A lysine in an exposed loop, the one that typically carries the lipoyl arm in this protein family, marks the site studied here on the glycine cleavage system H protein from Hexacorallia. The binder is a helical miniprotein of 82 residues. All structures and binding changes described here come from computation, not experiment.

Target sequence: MACIVLRRAAGILPVTLRSAAGNIHKLQAQASRSYSLTRHLLGERKFTKEHEWVSVDNGIATVGVSNYAQEKLGDIVFVQMPEVGDHFDKDTEFGALESVKAASDLFLPLTGKISEINTSLEETPSLVNESPYDNGWIVKMEVENPSELDDLMDEKAYDDFLENIEN

Starting binder sequence: DPMTEEEIRKWIQAIIVTAEKIKAGKKMLVEIIKELKEAVENNSEEAEEIKEEVIQQIGAIKRAENRLAKMIRIFTEKLKQN

Here is the predicted structure of the unmutated complex.
Amino acid sequence: MACIVLRRAAGILPVTLRSAAGNIHKLQAQASRSYSLTRHLLGERKFTKEHEWVSVDNGIATVGVSNYAQEKLGDIVFVQMPEVGDHFDKDTEFGALESVKAASDLFLPLTGKISEINTSLEETPSLVNESPYDNGWIVKMEVENPSELDDLMDEKAYDDFLENIEN
Amino acid sequence: DPMTEEEIRKWIQAIIVTAEKIKAGKKMLVEIIKELKEAVENNSEEAEEIKEEVIQQIGAIKRAENRLAKMIRIFTEKLKQN
């Protein structure tokens, strides 16, 4: 797990989400709008440095990619999802997004077992672009170790993180 | 429903992007293998760590190749419906 996880930013996906430093003002405006539209989400969203989000409700986590991520990827054409029942350790690859501009591996923010996949993405992968925080979720999972949430950024910390990678 | 010309173009572009990523990943694998060979020859304690990197890179390439094959299959199936 050690060195390949560290290489995920440089390995088979070195060019995708890392290289995009432009349009921070536009991204912040889109992120703010997305937050206002998600007032009915049960849990606070937490974020990884790889731009995955997670929201936990009653031991079940919903996982997707941030508005920043979908904007940098462009039009999503294909979503590779795992099987229901698959188990992953935190920070391991569980799926992928393939777009007209880039391909991105998806890493699970928390350790646990996949309880649901968003089958709408099989026919309509653009939901990831159009509704990254709502209808564009990718998997739901049973949370094995809730303390792993302490390693993740809340929305304010993530907004600050996005500003810092621009500078 | 039949794919539009724009949808076909997006599929082709995504397939090309994925194929290029696999090519880049294979080039990186060659470089990591060279590092492993040198580390083994020098009895470096880093050799075991680099070996794990090789294993993980091979796995990542295989997963990406499987995705590409699936994308091509789905795309050709959709084209037959046009």
């Amino acid at each position: 797990m050690a060195c390949i996880v560290l290489r995920r930013a440089a390995g088979i996906l070195p060019v995708t989400l890392r290289s995009a430093a432009g349009n921070i003002h536009k991204l912040q405006a889109q992120a703010s709008r997305s937050y206002s539209l998600t007032r009915h989400l049960l849990g606070e969203r937490k974020f990884t440095k790889e731009h995955e989000w997670v929201s936990v409700d009653n031991g079940i986590a919903t996982v997707g990619v941030s508005n920043y991520a979908q904007e940098k990827l462009g039009d999503i054409v294909f979503v590779q999802m795992p099987e229901v029942g698959d188990h992953f350790d935190k920070d391991t690859e569980f799926g992928a997004l393939e777009s007209v501009k880039a391909a991105s591996d998806l890493f699970l923010p928390l350790t646990g077992k996949i309880s649901e996949i968003n089958t709408s993405l099989e026919e309509t992968p653009s939901l990831v672009n159009e509704s990254p925080y709502d209808n564009g979720w990718i998997v739901k999972m049973e949370v094995e170790n809730p303390s792993e949430l302490d390693d993740l950024m809340d929305e304010k910390a993530y907004d600050d993180f996005l500003e810092n990678i621009e500078n | 429903d039949p794919m539009t010309e724009e949808e076909i173009r997006k599929w082709i572009q995504a397939i090309i992007v994925t194929a290029e990523k696999i090519k880049a990943g294979k080039k990186m694998l060659v470089e990591i293998i060279k590092e492993l060979k040198e580390a083994v020859e020098n009895n470096s304690e880093e050799a075991e760590e680099i070996k794990e990197e090789v294993i993980q890179q091979i796995g990542a390439i295989k997963r990406a190749e499987n995705r590409l094959a699936k994308m091509i299959r789905i795309f050709t199936e959709k084209l037959k419906q046009n």

Binder helix 1 begins along the loop around target K101, while helix 2 lies against target F78 and nearby acidic residues. Each step is compared with the baseline, the best design up to that point. Substitutions are always in the binder.

Step 1 is K10->Y + M28->L + K70->I. Binder K10 forms a salt bridge with target D75 and rests on V100, M28 grazes target R7, and K70 lies against target F78. The result is a large predicted loss. The variant cannot be placed with confidence. Tyrosine cannot replace the charge pairing with D75, which may contribute.

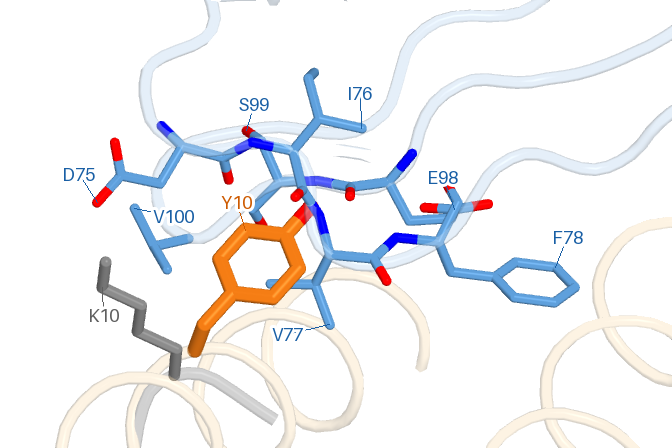
K10->Y overlaid on the baseline pose near target D75, V77 and V100, with the old side chain gray, the new one orange and target residues blue. Dashes in these pictures mark polar contacts in a single prediction; the text counts only contacts that most of the models share.

Step 2, V17->L + M28->Y + E53->G, alters the binder's contacts with target K101 and A102 (from V17), R7 (lightly, from M28) and C3 (from E53). A predicted loss follows, with no reliable pose. Glycine may weaken helix 2, but its effect cannot be separated from the others.

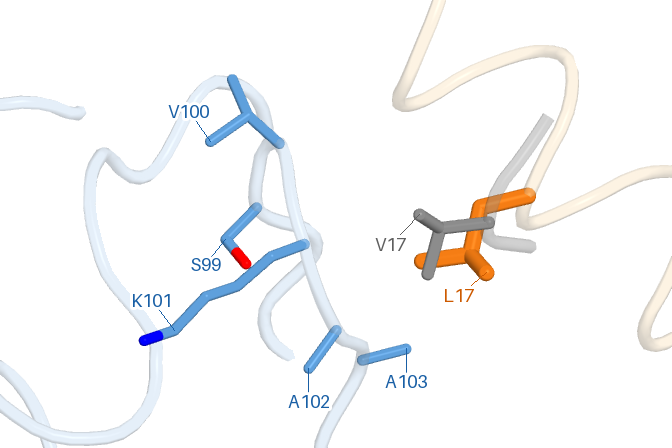
V17->L beside target V100, K101 and A102.

Step 3 combines K10->S + W11->R + K21->W. Binder K10 pairs with target D75, W11 covers target V77, and K21 touches target A103 and pairs with D105. The predicted loss is large, and the binder's position becomes uncertain. Giving up these salt bridges while bringing a charge to a nonpolar patch is a plausible cause.

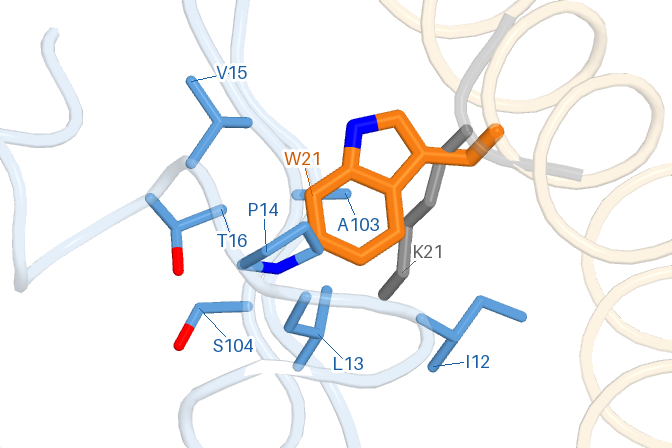
K21->W overlaid on the baseline pose near target I12, L13 and A103.

In step 4, W11->R + A24->K + Q56->E, only W11 starts with a steady contact, on target V77. This gives a large predicted loss and no dependable pose. Both variants with arginine at position 11 fare poorly, suggesting that V77 prefers a nonpolar partner, though neither isolates the substitution.

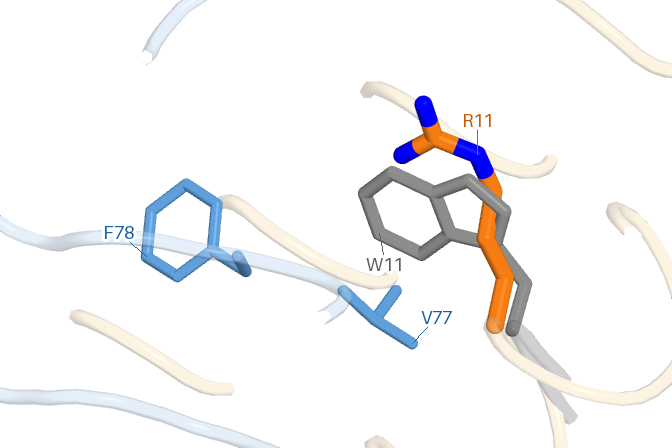
W11->R overlaid on the baseline pose beside target V77 and F78.

Step 5 is T18->L alone, in helix 1, where threonine hydrogen-bonds to target E98. It brings a large predicted gain and becomes the baseline. Leucine packs against E98 and the pose shifts, with binder K21 now reaching target I12 and the backbone of A103. Leucine favors helices more than threonine does and can cover the carbon stem of glutamate, which probably outweighs an exposed hydrogen bond.

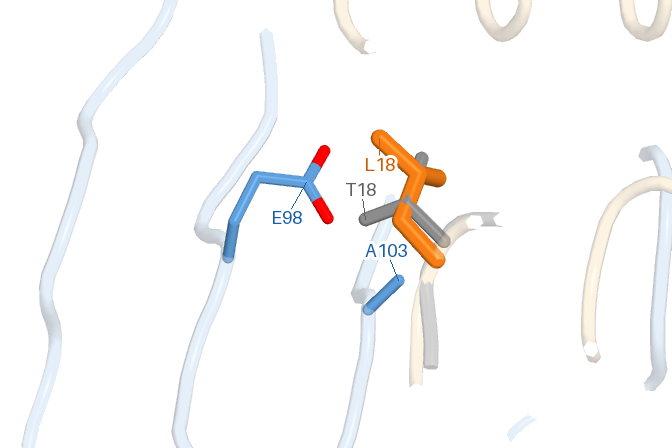
T18->L beside target E98 and A103.

Step 6 makes M71->R in helix 2, where methionine lies against target F78 and E98. A large predicted loss results, without a trustworthy pose. Although arginine could in principle pair with E98, this spot appears to need an uncharged side chain that fits against the aromatic ring.

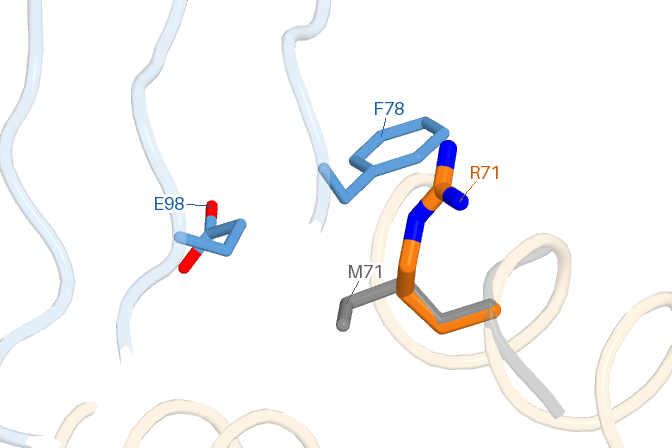
M71->R overlaid on the baseline pose beside target F78 and E98.

Step 7 is K21->D + E53->I + I61->L. Binder K21 touches target I12 and A103 and hydrogen-bonds to the A103 backbone, E53 pairs with target R7, and I61 contacts target I12. The outcome is a predicted loss. In a shifted pose, D21 only brushes A103, I53 meets target L6, and L61 has no steady partner. Aspartate is short and cannot donate lysine's hydrogen bond, which may matter alongside the missing salt bridge.

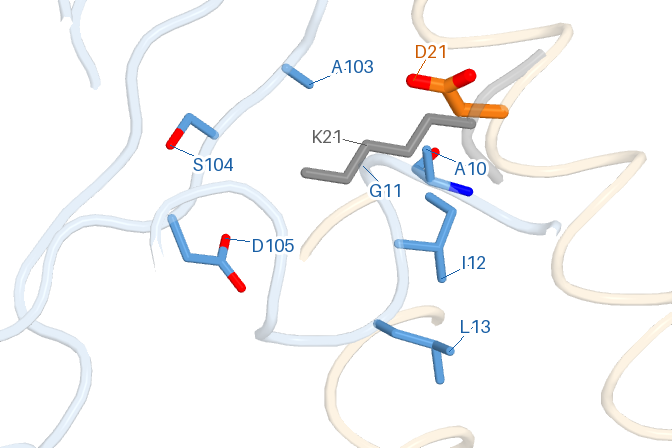
K21->D near target I12, A103 and D105.

Step 8 introduces Q13->I + V17->I + A24->K in helix 1. Binder Q13 rests on target V100, V17 contacts target K101 and A102, and A24 has no steady partner. The set yields a predicted gain, and all of it enters the baseline. The pose shifts, I13 stays on V100, and I17 adds V100 to its contacts, while K24 remains clear of the target. Fuller nonpolar cover of the loop is the likely benefit, though no substitution earns the credit alone.

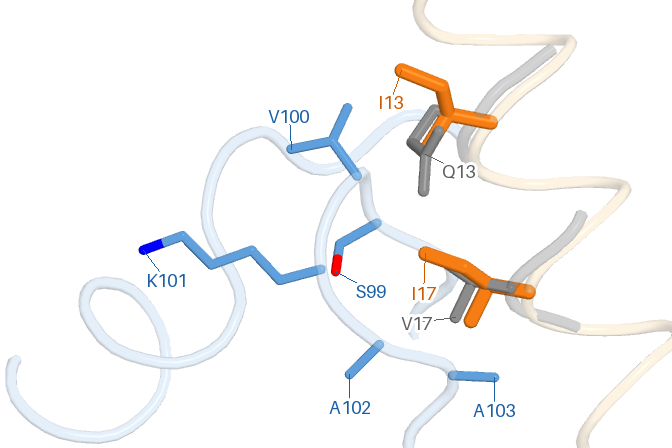
V17->I + Q13->I beside target V100, K101 and A102.

In step 9, K10->G + E53->D + I61->V, binder K10 starts paired with target D75, E53 now pairs with target R8, and I61 grazes target I12. There is a large predicted loss, and no pose is convincing. Glycine removes the charge and may loosen helix 1, while the shorter aspartate may fall short of R8.

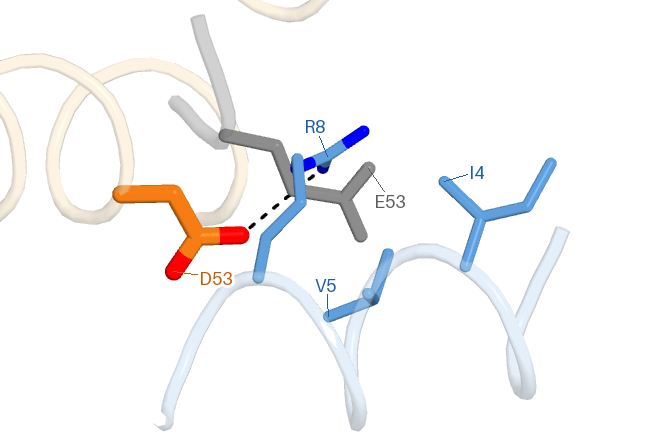
E53->D near target I4, V5 and R8.

Step 10 is M28->P + E49->V + Q57->F. Of these binder residues, only M28 has a steady contact, with target R7. Predicted binding is essentially unchanged, so the baseline stays. P28 lets go of the target, V49 brushes target V5, F57 settles on target I12, and binder R67 picks up target F78. These exchanges may cancel or may each matter little.

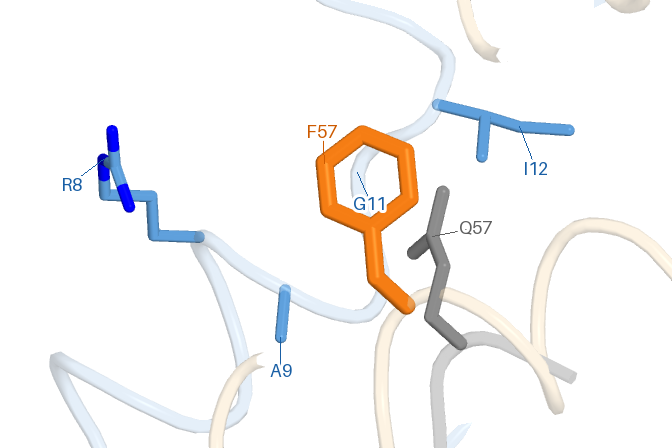
Q57->F near target R8, A9 and I12.

Step 11 makes I13->A + I17->M + E49->D. Binder I13 contacts target V100, I17 spans target V100, K101 and A102, and E49 has no steady partner. The predicted loss is large. A13 still touches V100, but M17 does not, and D49 stays free. Binder M28 also leaves target R7, and the bridge from E53 to target R8 disappears. Thinner cover of V100 is a likely factor, consistent with step 8.

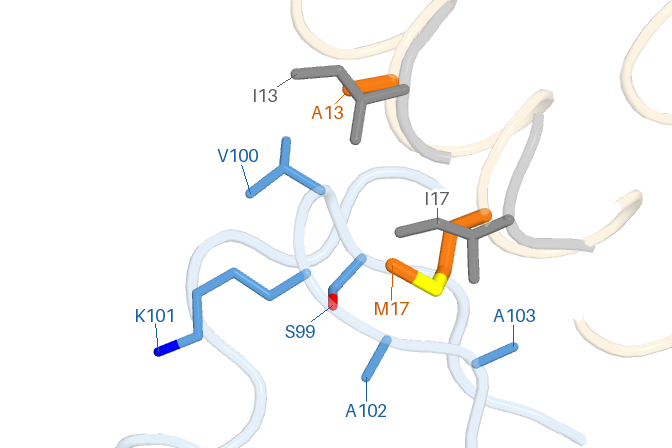
I17->M + I13->A beside target V100, K101 and A102.

Step 12 combines K21->I + A60->G + R63->A. Binder K21 contacts target I12 and A103 and hydrogen-bonds to both backbones, A60 grazes I12, and R63 pairs with target E93. These changes produce a large predicted loss. The pose shifts, I21 keeps only A103, G60 brushes target L6, A63 has no steady contact, and M28 leaves target R7. The missing hydrogen bonds and salt bridge probably share the cost.

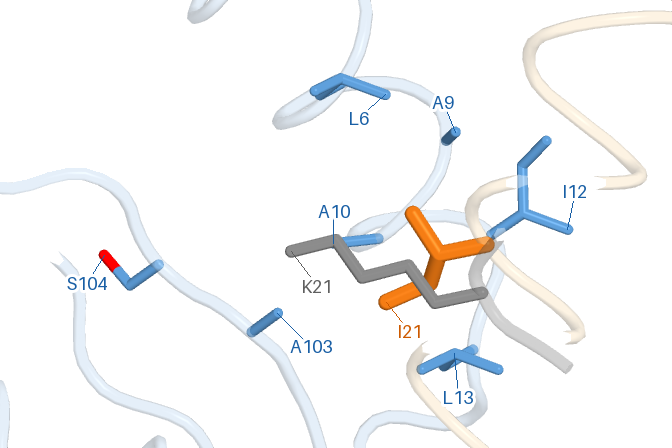
K21->I near target I12, L13 and A103.

Step 13, E20->K, reverses a charge in helix 1 at a position with no steady target contact. Neither gain nor loss is predicted, and the baseline is kept. K20 also stays clear, which probably explains the tolerance. Binder K21 gains target L13, while M28 loses target R7.

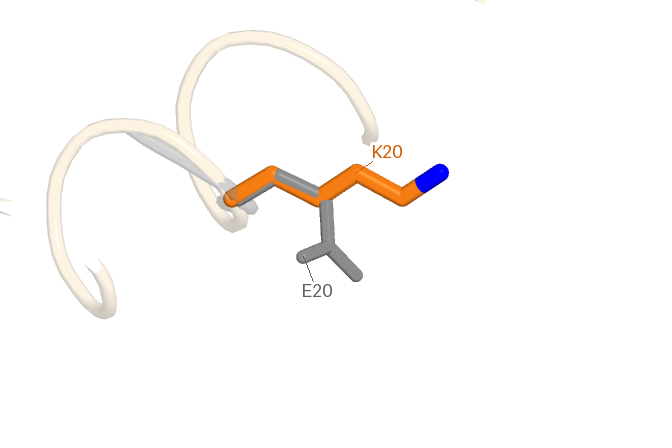
E20->K, with no target residue close enough to be drawn.

Step 14 is A60->S + R67->M + K70->E in helix 2. Binder A60 grazes target I12, and K70 lies on target F78. R67 contacts target Q80 and A96 and forms salt bridges with E93, E98 and D105. A large predicted loss follows, with the placement unresolved. The helix becomes more negative opposite an acidic surface, so repulsion is a possible cause.

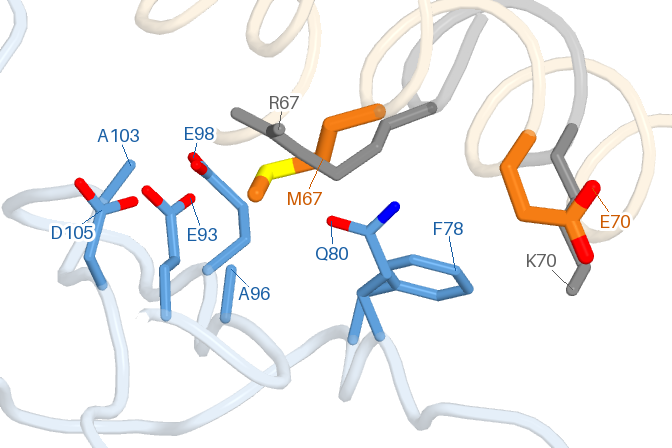
R67->M + K70->E near target F78, E93, E98 and D105.

Step 15 makes A47->V at a helix 2 position without a steady target contact. The prediction holds about level, leaving the baseline in place. V47 makes no contact either. Binder M28 again loses target R7, suggesting that this contact contributes little.

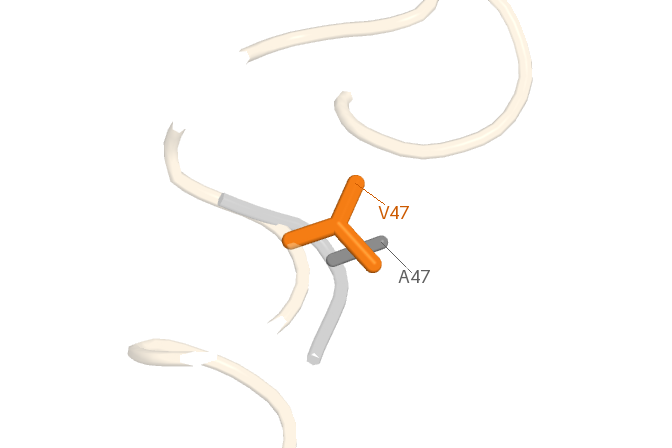
A47->V, with no target residue near enough to be shown.

Step 16 is L36->F + E49->R + R67->T. Binder L36 and E49 have no steady partners, whereas R67 bridges to target E93, E98 and D105. The result is a predicted gain, and the set joins the baseline. T67 packs against target F78 and E98, R49 brushes target V5, F36 stays off the target, and M28 gains target R8. The contacts do not single out a cause. The R67 salt bridges are evidently dispensable in this combination, so their removal alone may not explain step 14.

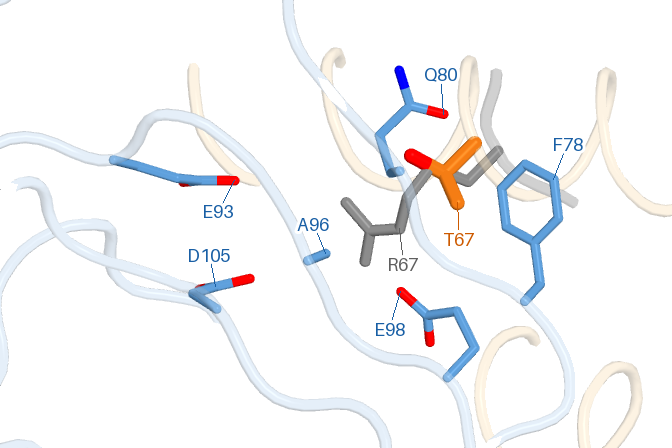
R67->T near target F78, E93, E98 and D105.

Step 17 introduces W11->I + I13->W + E35->M in helix 1. Binder W11 covers target V77, I13 rests on target V100, and E35 touches target I4 and pairs with R8. The predicted loss is large, and the variant finds no secure pose. Less cover on V77, crowding at V100 and the missing charge pair could each contribute.

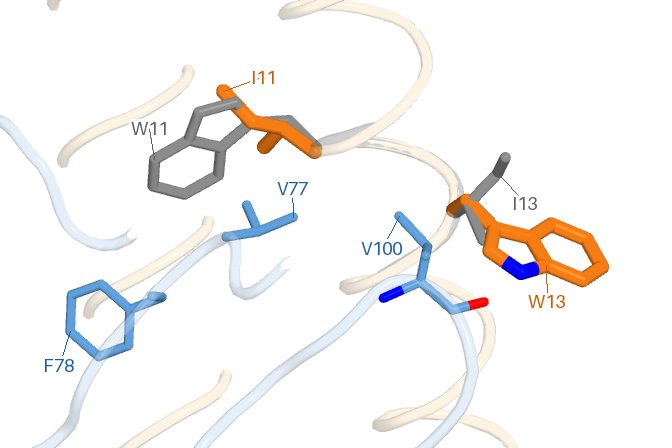
I13->W + W11->I overlaid on the baseline pose near target V77, F78 and V100.

The best design overall is that of step 16, carrying Q13->I + V17->I + T18->L + A24->K + L36->F + E49->R + R67->T. It shows a large predicted gain over the start, and its interface is modelled with confidence.

Final binder sequence: DPMTEEEIRKWIIAIIILAEKIKKGKKMLVEIIKEFKEAVENNSEEAERIKEEVIQQIGAIKRAENTLAKMIRIFTEKLKQN

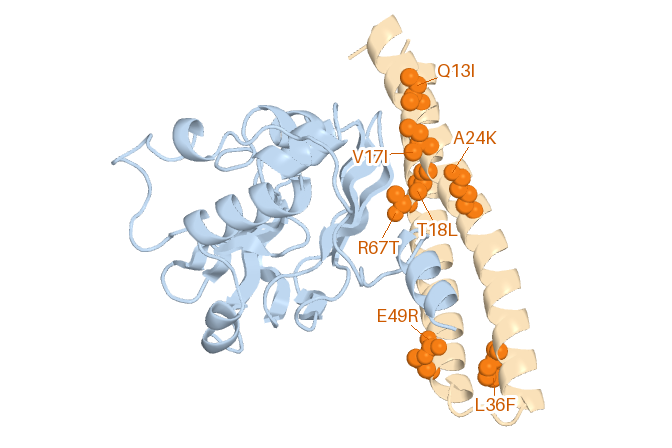
The final complex, with the target pale blue, the binder pale orange and side chains that differ from the start as orange spheres.

For this target, the predictions favor a nonpolar center bordered by charge pairs. The clearest evidence, from single substitutions, supports leucine over threonine at binder position 18, against target E98 and A103, and methionine over arginine at 71, against target F78 and E98. Grouped substitutions support isoleucines at 13 and 17 over the target's V100 to A102 loop, and tryptophan at 11 on target V77. Binder T67, K70 and I74 complete the cover of F78.

Around this center, the favored designs keep long charged side chains: binder K10 for target D75, K21 for the backbone of target A103, R63 for target E93, and E35 and E53 for target R8. These were altered only in combinations, so their individual worth is uncertain. The predictions argue against arginine at 11 or 71, and more tentatively against shortening the charged residues, adding negative charge opposite the target's acidic patch, or placing glycine in the helices. The substitutions tried at positions 20 and 47, away from the interface, make little predicted difference.